Mutating a minibinder against a Ramlibacter tataouinensis regulator protein

The starting design is a 63-residue minibinder whose three helices rest against a GGDEF domain-like regulator protein from Ramlibacter tataouinensis.

Target sequence: MLADWAWGTALRWRAPAGRGHRDPSSGLLQKEGFLQQATALAQDCREQGLPLSAAVFDFPDLLEVHRMYGSRISSQLLDRLGRSLWRAAGRSGLAGRTGPTQFALALPRLTQAQARAQVQRVLGKVPCVELDAGGDELVLVADFLVAQIQGGGFEALFHRLRAGLSRVQERRLRIERYLESAPASLTRPAELH

Starting binder: LEERTKKRLFLTVAEEAPGAEDMSDEELAAIFLEIDKMAEGFSPREKARFANELVDELQKLKE

Predicted structure:
Amino acid sequence: MLADWAWGTALRWRAPAGRGHRDPSSGLLQKEGFLQQATALAQDCREQGLPLSAAVFDFPDLLEVHRMYGSRISSQLLDRLGRSLWRAAGRSGLAGRTGPTQFALALPRLTQAQARAQVQRVLGKVPCVELDAGGDELVLVADFLVAQIQGGGFEALFHRLRAGLSRVQERRLRIERYLESAPASLTRPAELH
Amino acid sequence: LEERTKKRLFLTVAEEAPGAEDMSDEELAAIFLEIDKMAEGFSPREKARFANELVDELQKLKE
Repeated sequence: MLADWAWGTALRWRAPAGRGHRDPSSGLLQKEGFLQQATALAQDCREQGLPLSAAVFDFPDLLEVHRMYGSRISSQLLDRLGRSLWRAAGRSGLAGRTGPTQFALALPRLTQAQARAQVQRVLGKVPCVELDAGGDELVLVADFLVAQIQGGGFEALFHRLRAGLSRVQERRLRIERYLESAPASLTRPAELH
Repeated sequence: LEERTKKRLFLTVAEEAPGAEDMSDEELAAIFLEIDKMAEGFSPREKARFANELVDELQKLKE
């Protein structure tokens, strides 16, 4: 027999706020509900011969903001981020929080180029979210990738984008370490200056 | 945090450069350093606006 807390948890997961639970900090769909709804949306687009694109985001500095400024500031940032991503999804799209710092969009009727342009129109050419925190200017920069579904299901596209984003982030970390740890005798002046 | 913000902004710009897919890590780092010098003294918000302008110009060149 299930305990009362298990029943209460199951009822919250089935709340009539649409398909799947929403993350309270961002207001976005939780991962499972996002993927279920995005899969259905992608199938609808395929049946109509219409494109569908996905975008994946990571805001790794969100953890640092929480550590440095506390839960109130990080909640304000998550709320602003959720609203911005919801706007980027548009009336026909979906937005989800797919991990602690990870977010995704499903963008129906848009090619890869159109989806990228829509994300950049809402979040900026270098996608980011800004917040003033006690006199500090916080700029939270996205690592992001966008692609159009070409075949297979939405989940396969989502996982390929997450893997691709991890590779981008690994390269950025290599470059960052190169810039910080190279001895002065091994670092030449930039010829581009 | 401010240093991380700068790195993410300017590496994003560097990755938009023509032929960036074929560039070495050292070539991307050189582009980063050039942008960093141009933005010396900018606040985080000014760096974000500068990065956005640079990407916007680069995207116009692709048209």

The binder's first helix runs from target D61 and E64, across V139 and V141, to R172. Its second lies along the target helix bearing R171, I175 and L179, and its third meets the target's E130, E137 and the loop containing K125 and V126. All structures and binding effects here are calculated, and would need testing in the laboratory. Each step mutates the parent sequence, the best binder so far, and is compared with it.

The first step, L11F, is predicted to bind better. Leucine at this first-helix position lies against target R172 and I175, and phenylalanine keeps both while extending to E176. The broad ring probably covers more of the isoleucine and the nonpolar stems of its charged neighbours. F11 enters the parent sequence.

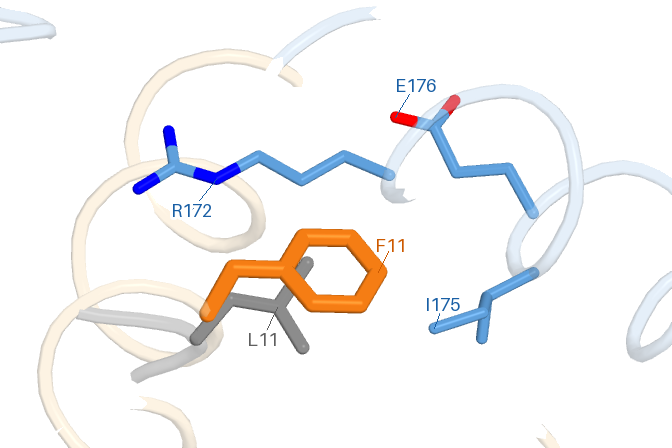
L11F beside R172, I175 and E176, with the old side chain gray, the new one orange and target residues blue. In every panel, a dashed line is a polar contact in that particular model; the text goes by what most predictions agree on, which may be fewer bonds.

Next, L1M+A48R gives a predicted gain. At the binder's amino terminus, methionine covers the same target residues as leucine: D61, E64, V65 and M68. In the third helix, alanine only grazes target E130 and V139, whereas arginine rests against both and forms salt bridges with E130 and E137. Binder R45 gives up its bridges to E130 and D132. A long cation suits this acidic strand region, but the mutations are not tested apart, so neither can take the credit. Both are carried forward.

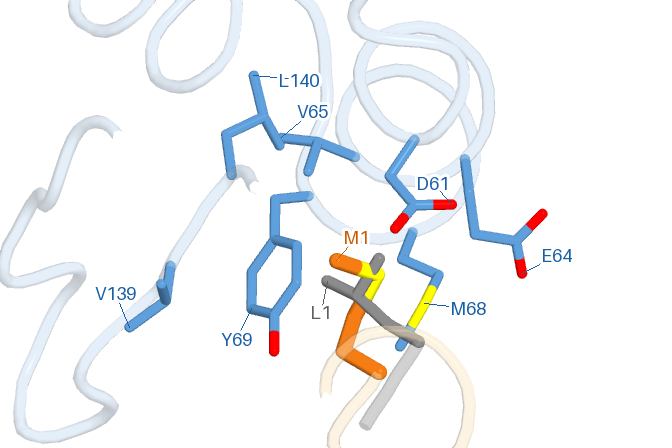
L1M with target D61, E64, V65, M68, Y69, V139 and L140.

T12L+E15V, in the first helix, ranks far worse. Leucine keeps the threonine's contact with target V126 but cannot hydrogen-bond to R172. Valine loses the glutamate's salt bridge to that same arginine and finds no lasting partner. Removing both polar partners from a charged group is a plausible cause, and the parent sequence is retained.

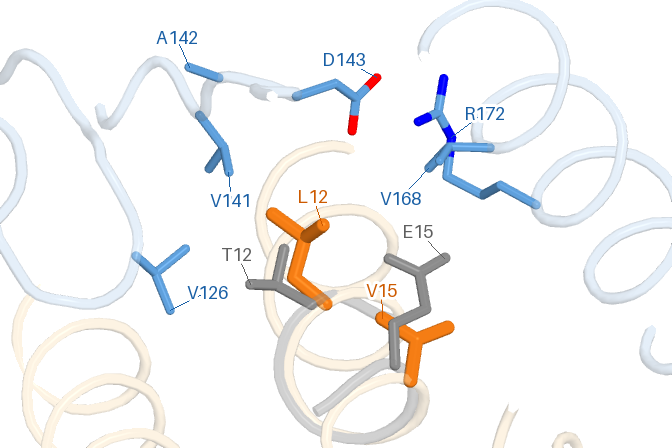
T12L+E15V with target V126, V141, A142, D143, V168 and R172.

K6Y+N52H is a much poorer predicted binder. Position 6, in the first helix, has no stable hold on the target as either residue. In the third helix, N52 leans on target K125 and hydrogen-bonds to the V126 backbone. Histidine lies against G124 and K125 and bonds to the K125 backbone instead. The ring may fit this loop less well, although the tyrosine could also contribute.

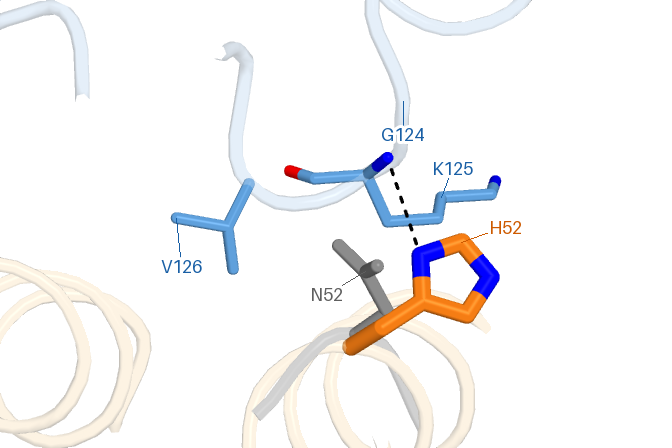
N52H with target G124, K125 and V126.

With K7M, the design is predicted to bind worse. This first-helix lysine only brushes target E176, and methionine makes fuller contact with it. However, the mutation removes a positive charge near an acidic stretch of the target, which may matter more than the added packing.

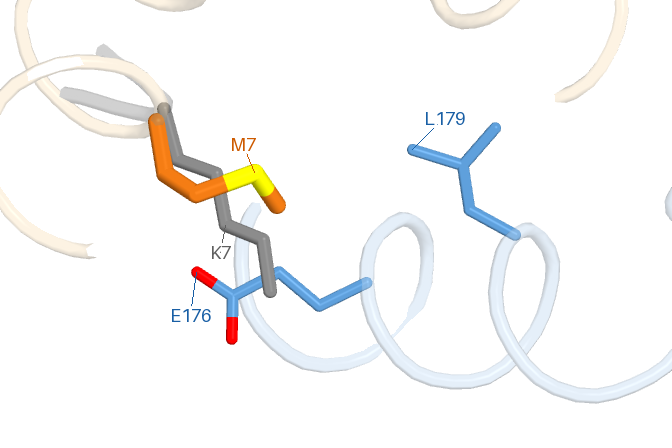
K7M with target E176 and L179.

E16R+A29G brings a large predicted loss. In the first helix, the salt bridge from E16 to target R116 gives way to two positive charges close together. In the second, A29 sits against target Y178 and L179, while glycine scarcely reaches I175 and L179. Charge repulsion, lost packing and glycine's tendency to loosen a helix could each play a part.

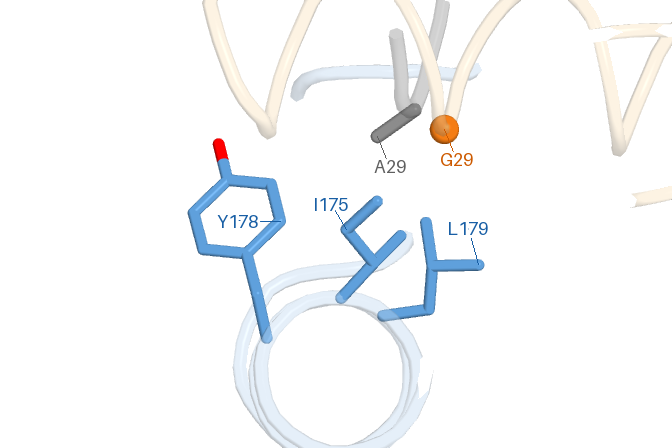
A29G with target I175, Y178 and L179.

The pair R4L+F11L is far inferior by the score. Leucine at position 4 of the first helix still touches target D61 and E64 but loses the arginine's salt bridges to them. F11L undoes the earlier predicted gain, keeping target R172 and I175 but withdrawing from E176. Both mutations probably contribute.

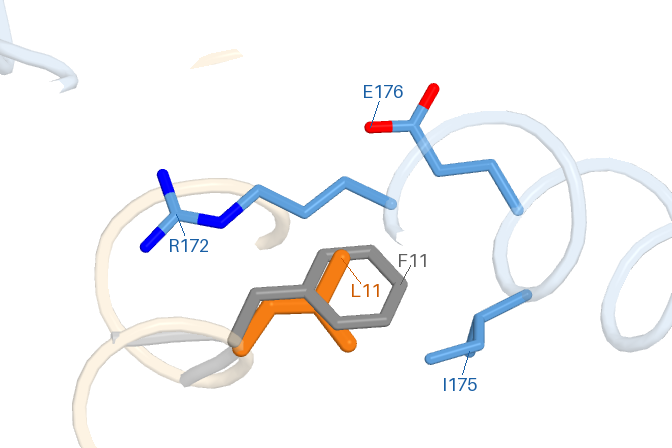
F11L with target R172, I175 and E176.

K37I ranks worse. This second-helix position lies at the edge of the interface, where lysine skims target R188 and isoleucine skims P189. Farther away, binder L28 loses contact with target R171, and binder V55 with target V126. The slight local contacts do little to explain the result.

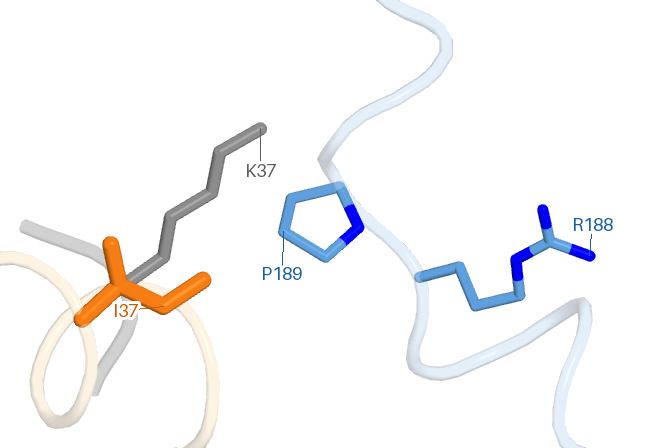
K37I with target R188 and P189.

R4Y is a poorer predicted binder. Tyrosine lies against target D61 and E64, as arginine does, but forms no salt bridge with either. Because this mutation stands alone, it gives more direct evidence that the acidic patch favors a positive charge over bulk alone.

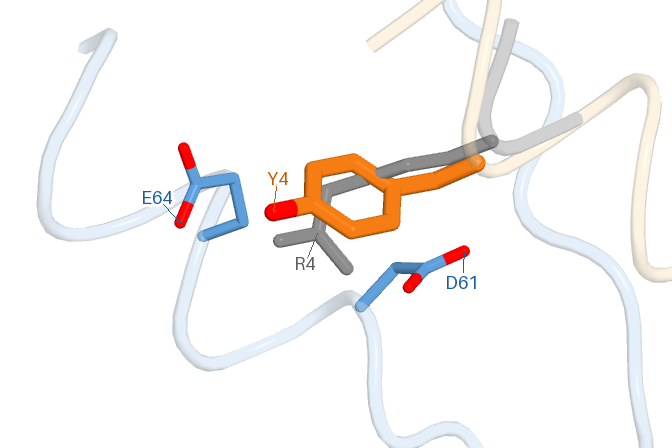
R4Y with target D61 and E64.

A51Y, in the third helix, is predicted to bind much worse. Alanine makes only glancing contact with target V126, and tyrosine adds nothing despite its size. Meanwhile, binder T12 and E15 lose their bonds to target R172, and binder R8 loses its salt bridge to target D143. The ring may lack room and so disturb the seating of the first helix.

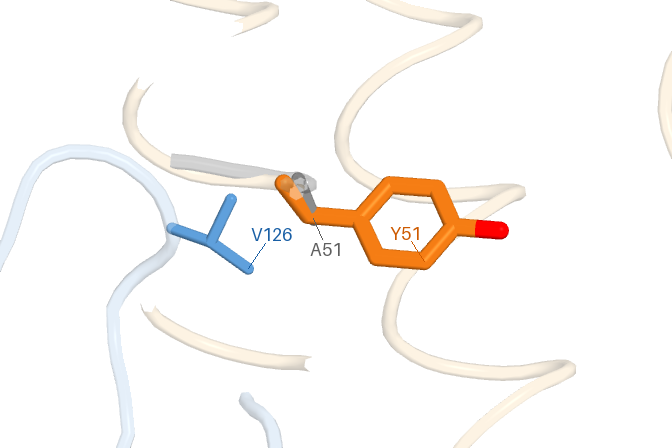
A51Y with target V126.

For D25W, the predicted loss is large. This second-helix aspartate forms salt bridges with target R171 and R174 and touches I175. Tryptophan lies against R174 and I175 but cannot pair with either charge, and binder L28 also parts from R171. A small acid appears to suit these arginines better than a broad ring.

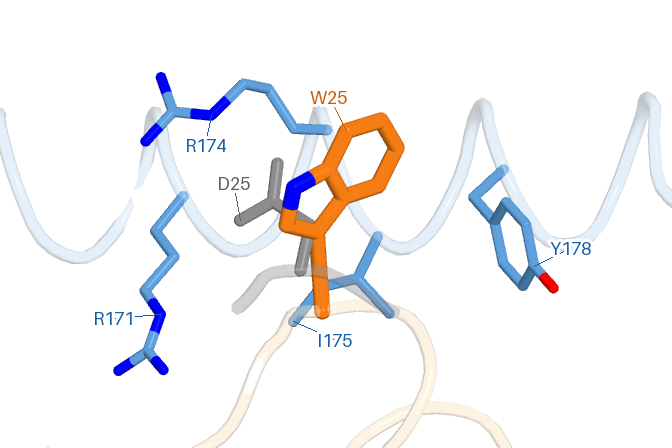
D25W with target R171, R174, I175 and Y178.

K37F ranks far worse. Phenylalanine replaces the lysine's faint contact with target R188 by real packing against P189, yet binder V55 again loses target V126. Both hydrophobic replacements at position 37 fare poorly, perhaps because a peripheral site favors a charged, well-solvated residue. The contacts leave the cause uncertain.

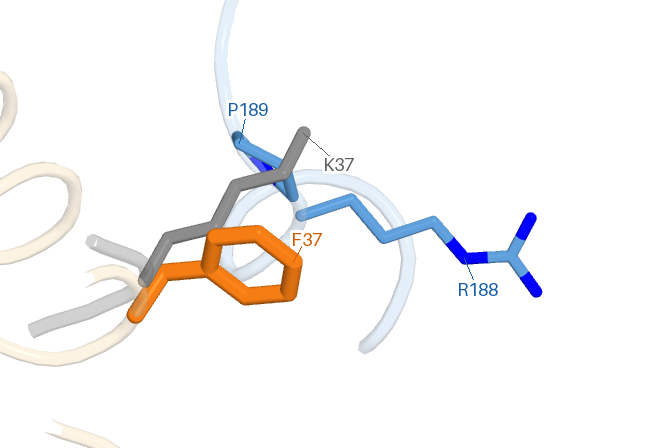
K37F with target R188 and P189.

E15F+E21P is inferior by the score. Phenylalanine trades the salt bridge with target R172 for packing against V168, R172 and I175, and binder T12 loses its hydrogen bond to R172. In the loop after the first helix, position 21 hardly meets target R171 as either glutamate or proline. The new packing may not repay the lost polar bonds, though proline could also affect the loop.

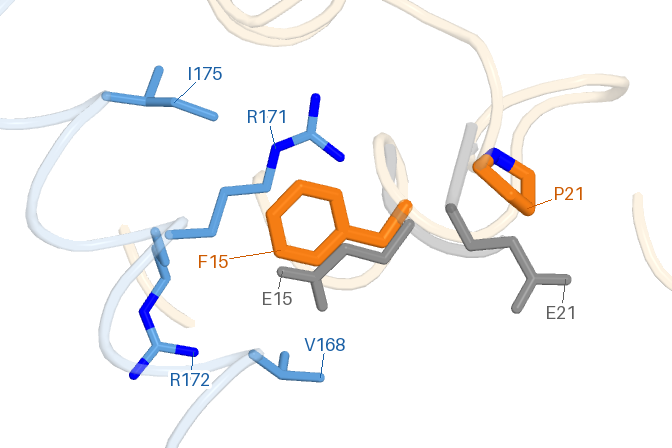
E15F+E21P with target V168, R171, R172 and I175.

M23S, in the same loop, is predicted to bind worse. Both residues hydrogen-bond to target R171 through the binder's backbone, so the direct contact is unchanged and does not explain the loss. Methionine may help hold the loop in shape.

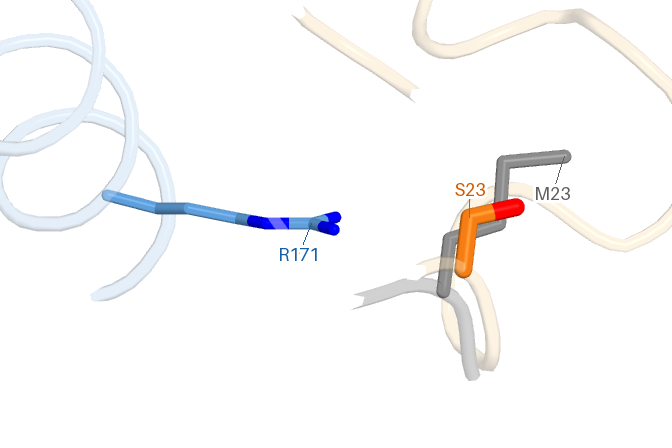
M23S with target R171.

A51K ranks much worse. Where alanine sits just within reach of target V126, the lysine variant yields no reliable model of the complex, so its contacts cannot be read. Together with A51Y, this suggests that the position needs a small side chain.

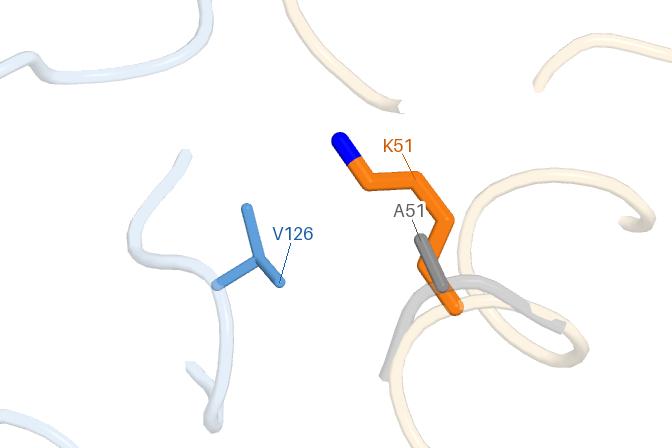
A51K with target V126.

E15Q+M23A produces a large predicted loss. Glutamine is close to glutamate in size but neutral, and it exchanges the salt bridge with target R172 for a passing contact with V168. Binder T12 again loses its bond to R172. Alanine preserves the backbone bond to target R171, but so did serine, which ranked worse, so either mutation may be costly.

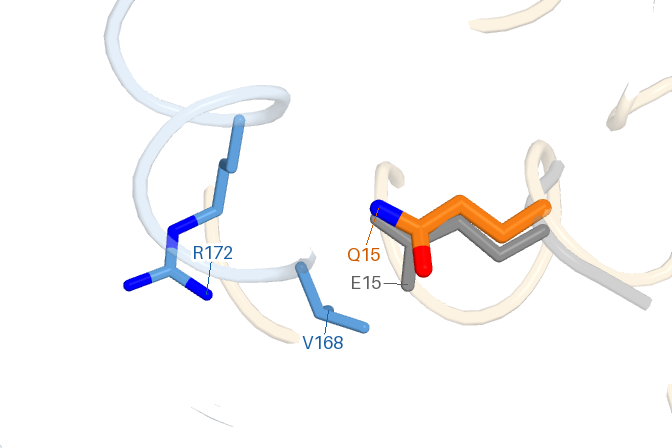
E15Q with target V168 and R172.

E15D+E21L is a far poorer predicted binder. Aspartate keeps the salt bridge to target R172, and leucine, like the glutamate it replaces, only grazes target R171. Even so, the hydrogen bond from binder T12 to R172 disappears. The shorter acid may hold the arginine in a less useful position, although an effect of leucine on the loop cannot be excluded.

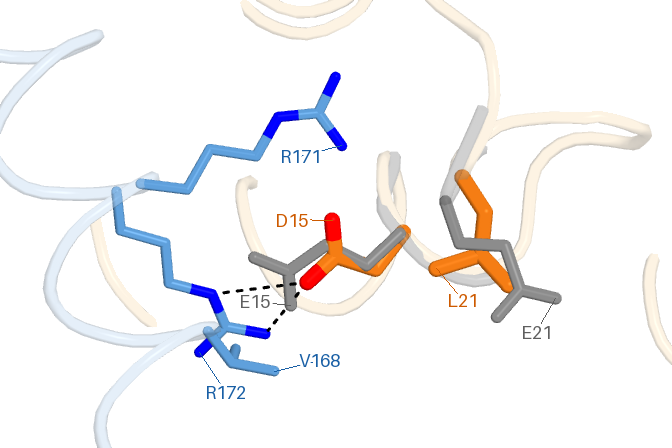
E15D+E21L with target V168, R171 and R172.

R4Q+E15K is predicted to bind far worse. Glutamine touches target D61 but lacks the arginine's salt bridges to D61 and E64. Lysine lies against target V168 instead of pairing with R172, and the bond from binder T12 to R172 is lost once more. Each mutation removes a charge match, and their separate costs are unknown.

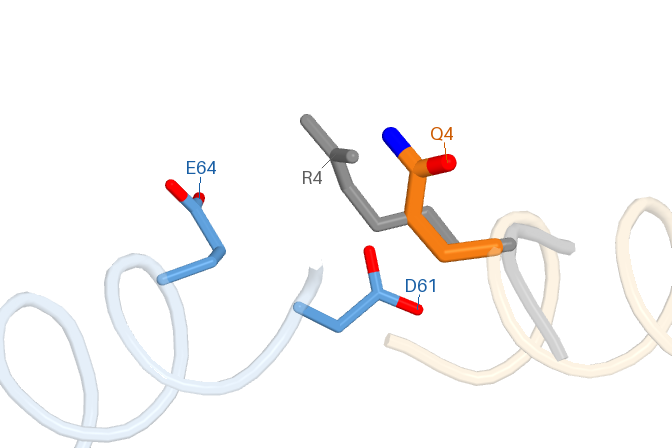
R4Q with target D61 and E64.

The best design overall is therefore L1M+L11F+A48R. It ranks far better than the starting design, and its interface is predicted with confidence.

Final binder: MEERTKKRLFFTVAEEAPGAEDMSDEELAAIFLEIDKMAEGFSPREKRRFANELVDELQKLKE

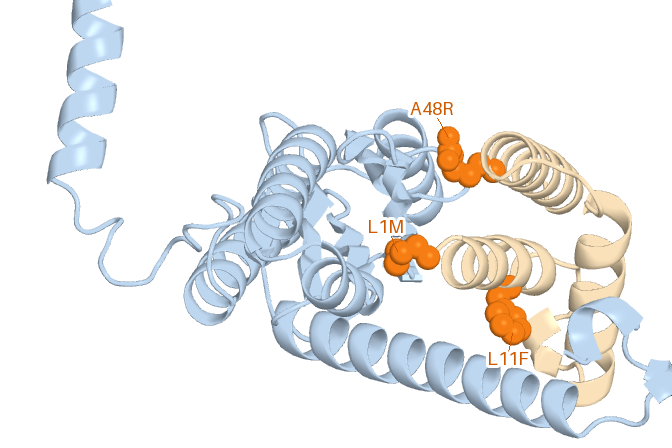
The whole final complex, with the target pale blue, the binder pale orange and the side chains that differ from the start as orange spheres.

For this target, the predictions favor matched charges around a nonpolar contact surface. The acidic patches take arginines: binder R4 against target D61 and E64, R8 against D61 and D143, and R48 against E130 and E137. The basic residues take acids: binder E15 against target R172, E16 against R116, D25 against R171 and R174, and D56 against K125. Binder T12 adds a hydrogen bond to target R172, and N52 one to the V126 backbone. Of these, only positions 4 and 25 are tested singly, although every design that replaces E15 ranks worse.

For packing, the predictions favor phenylalanine over leucine at binder position 11, against target R172, I175 and E176. In the modelled complex, binder M1 covers target V65 and M68, L9 and V55 meet target V126, and L28, A29, F32 and L33 line the target helix around I175 and L179. The computed results argue against enlarging binder A51, shortening M23, replacing K7 or K37 with hydrophobic residues, or giving up a salt bridge in exchange for bulk.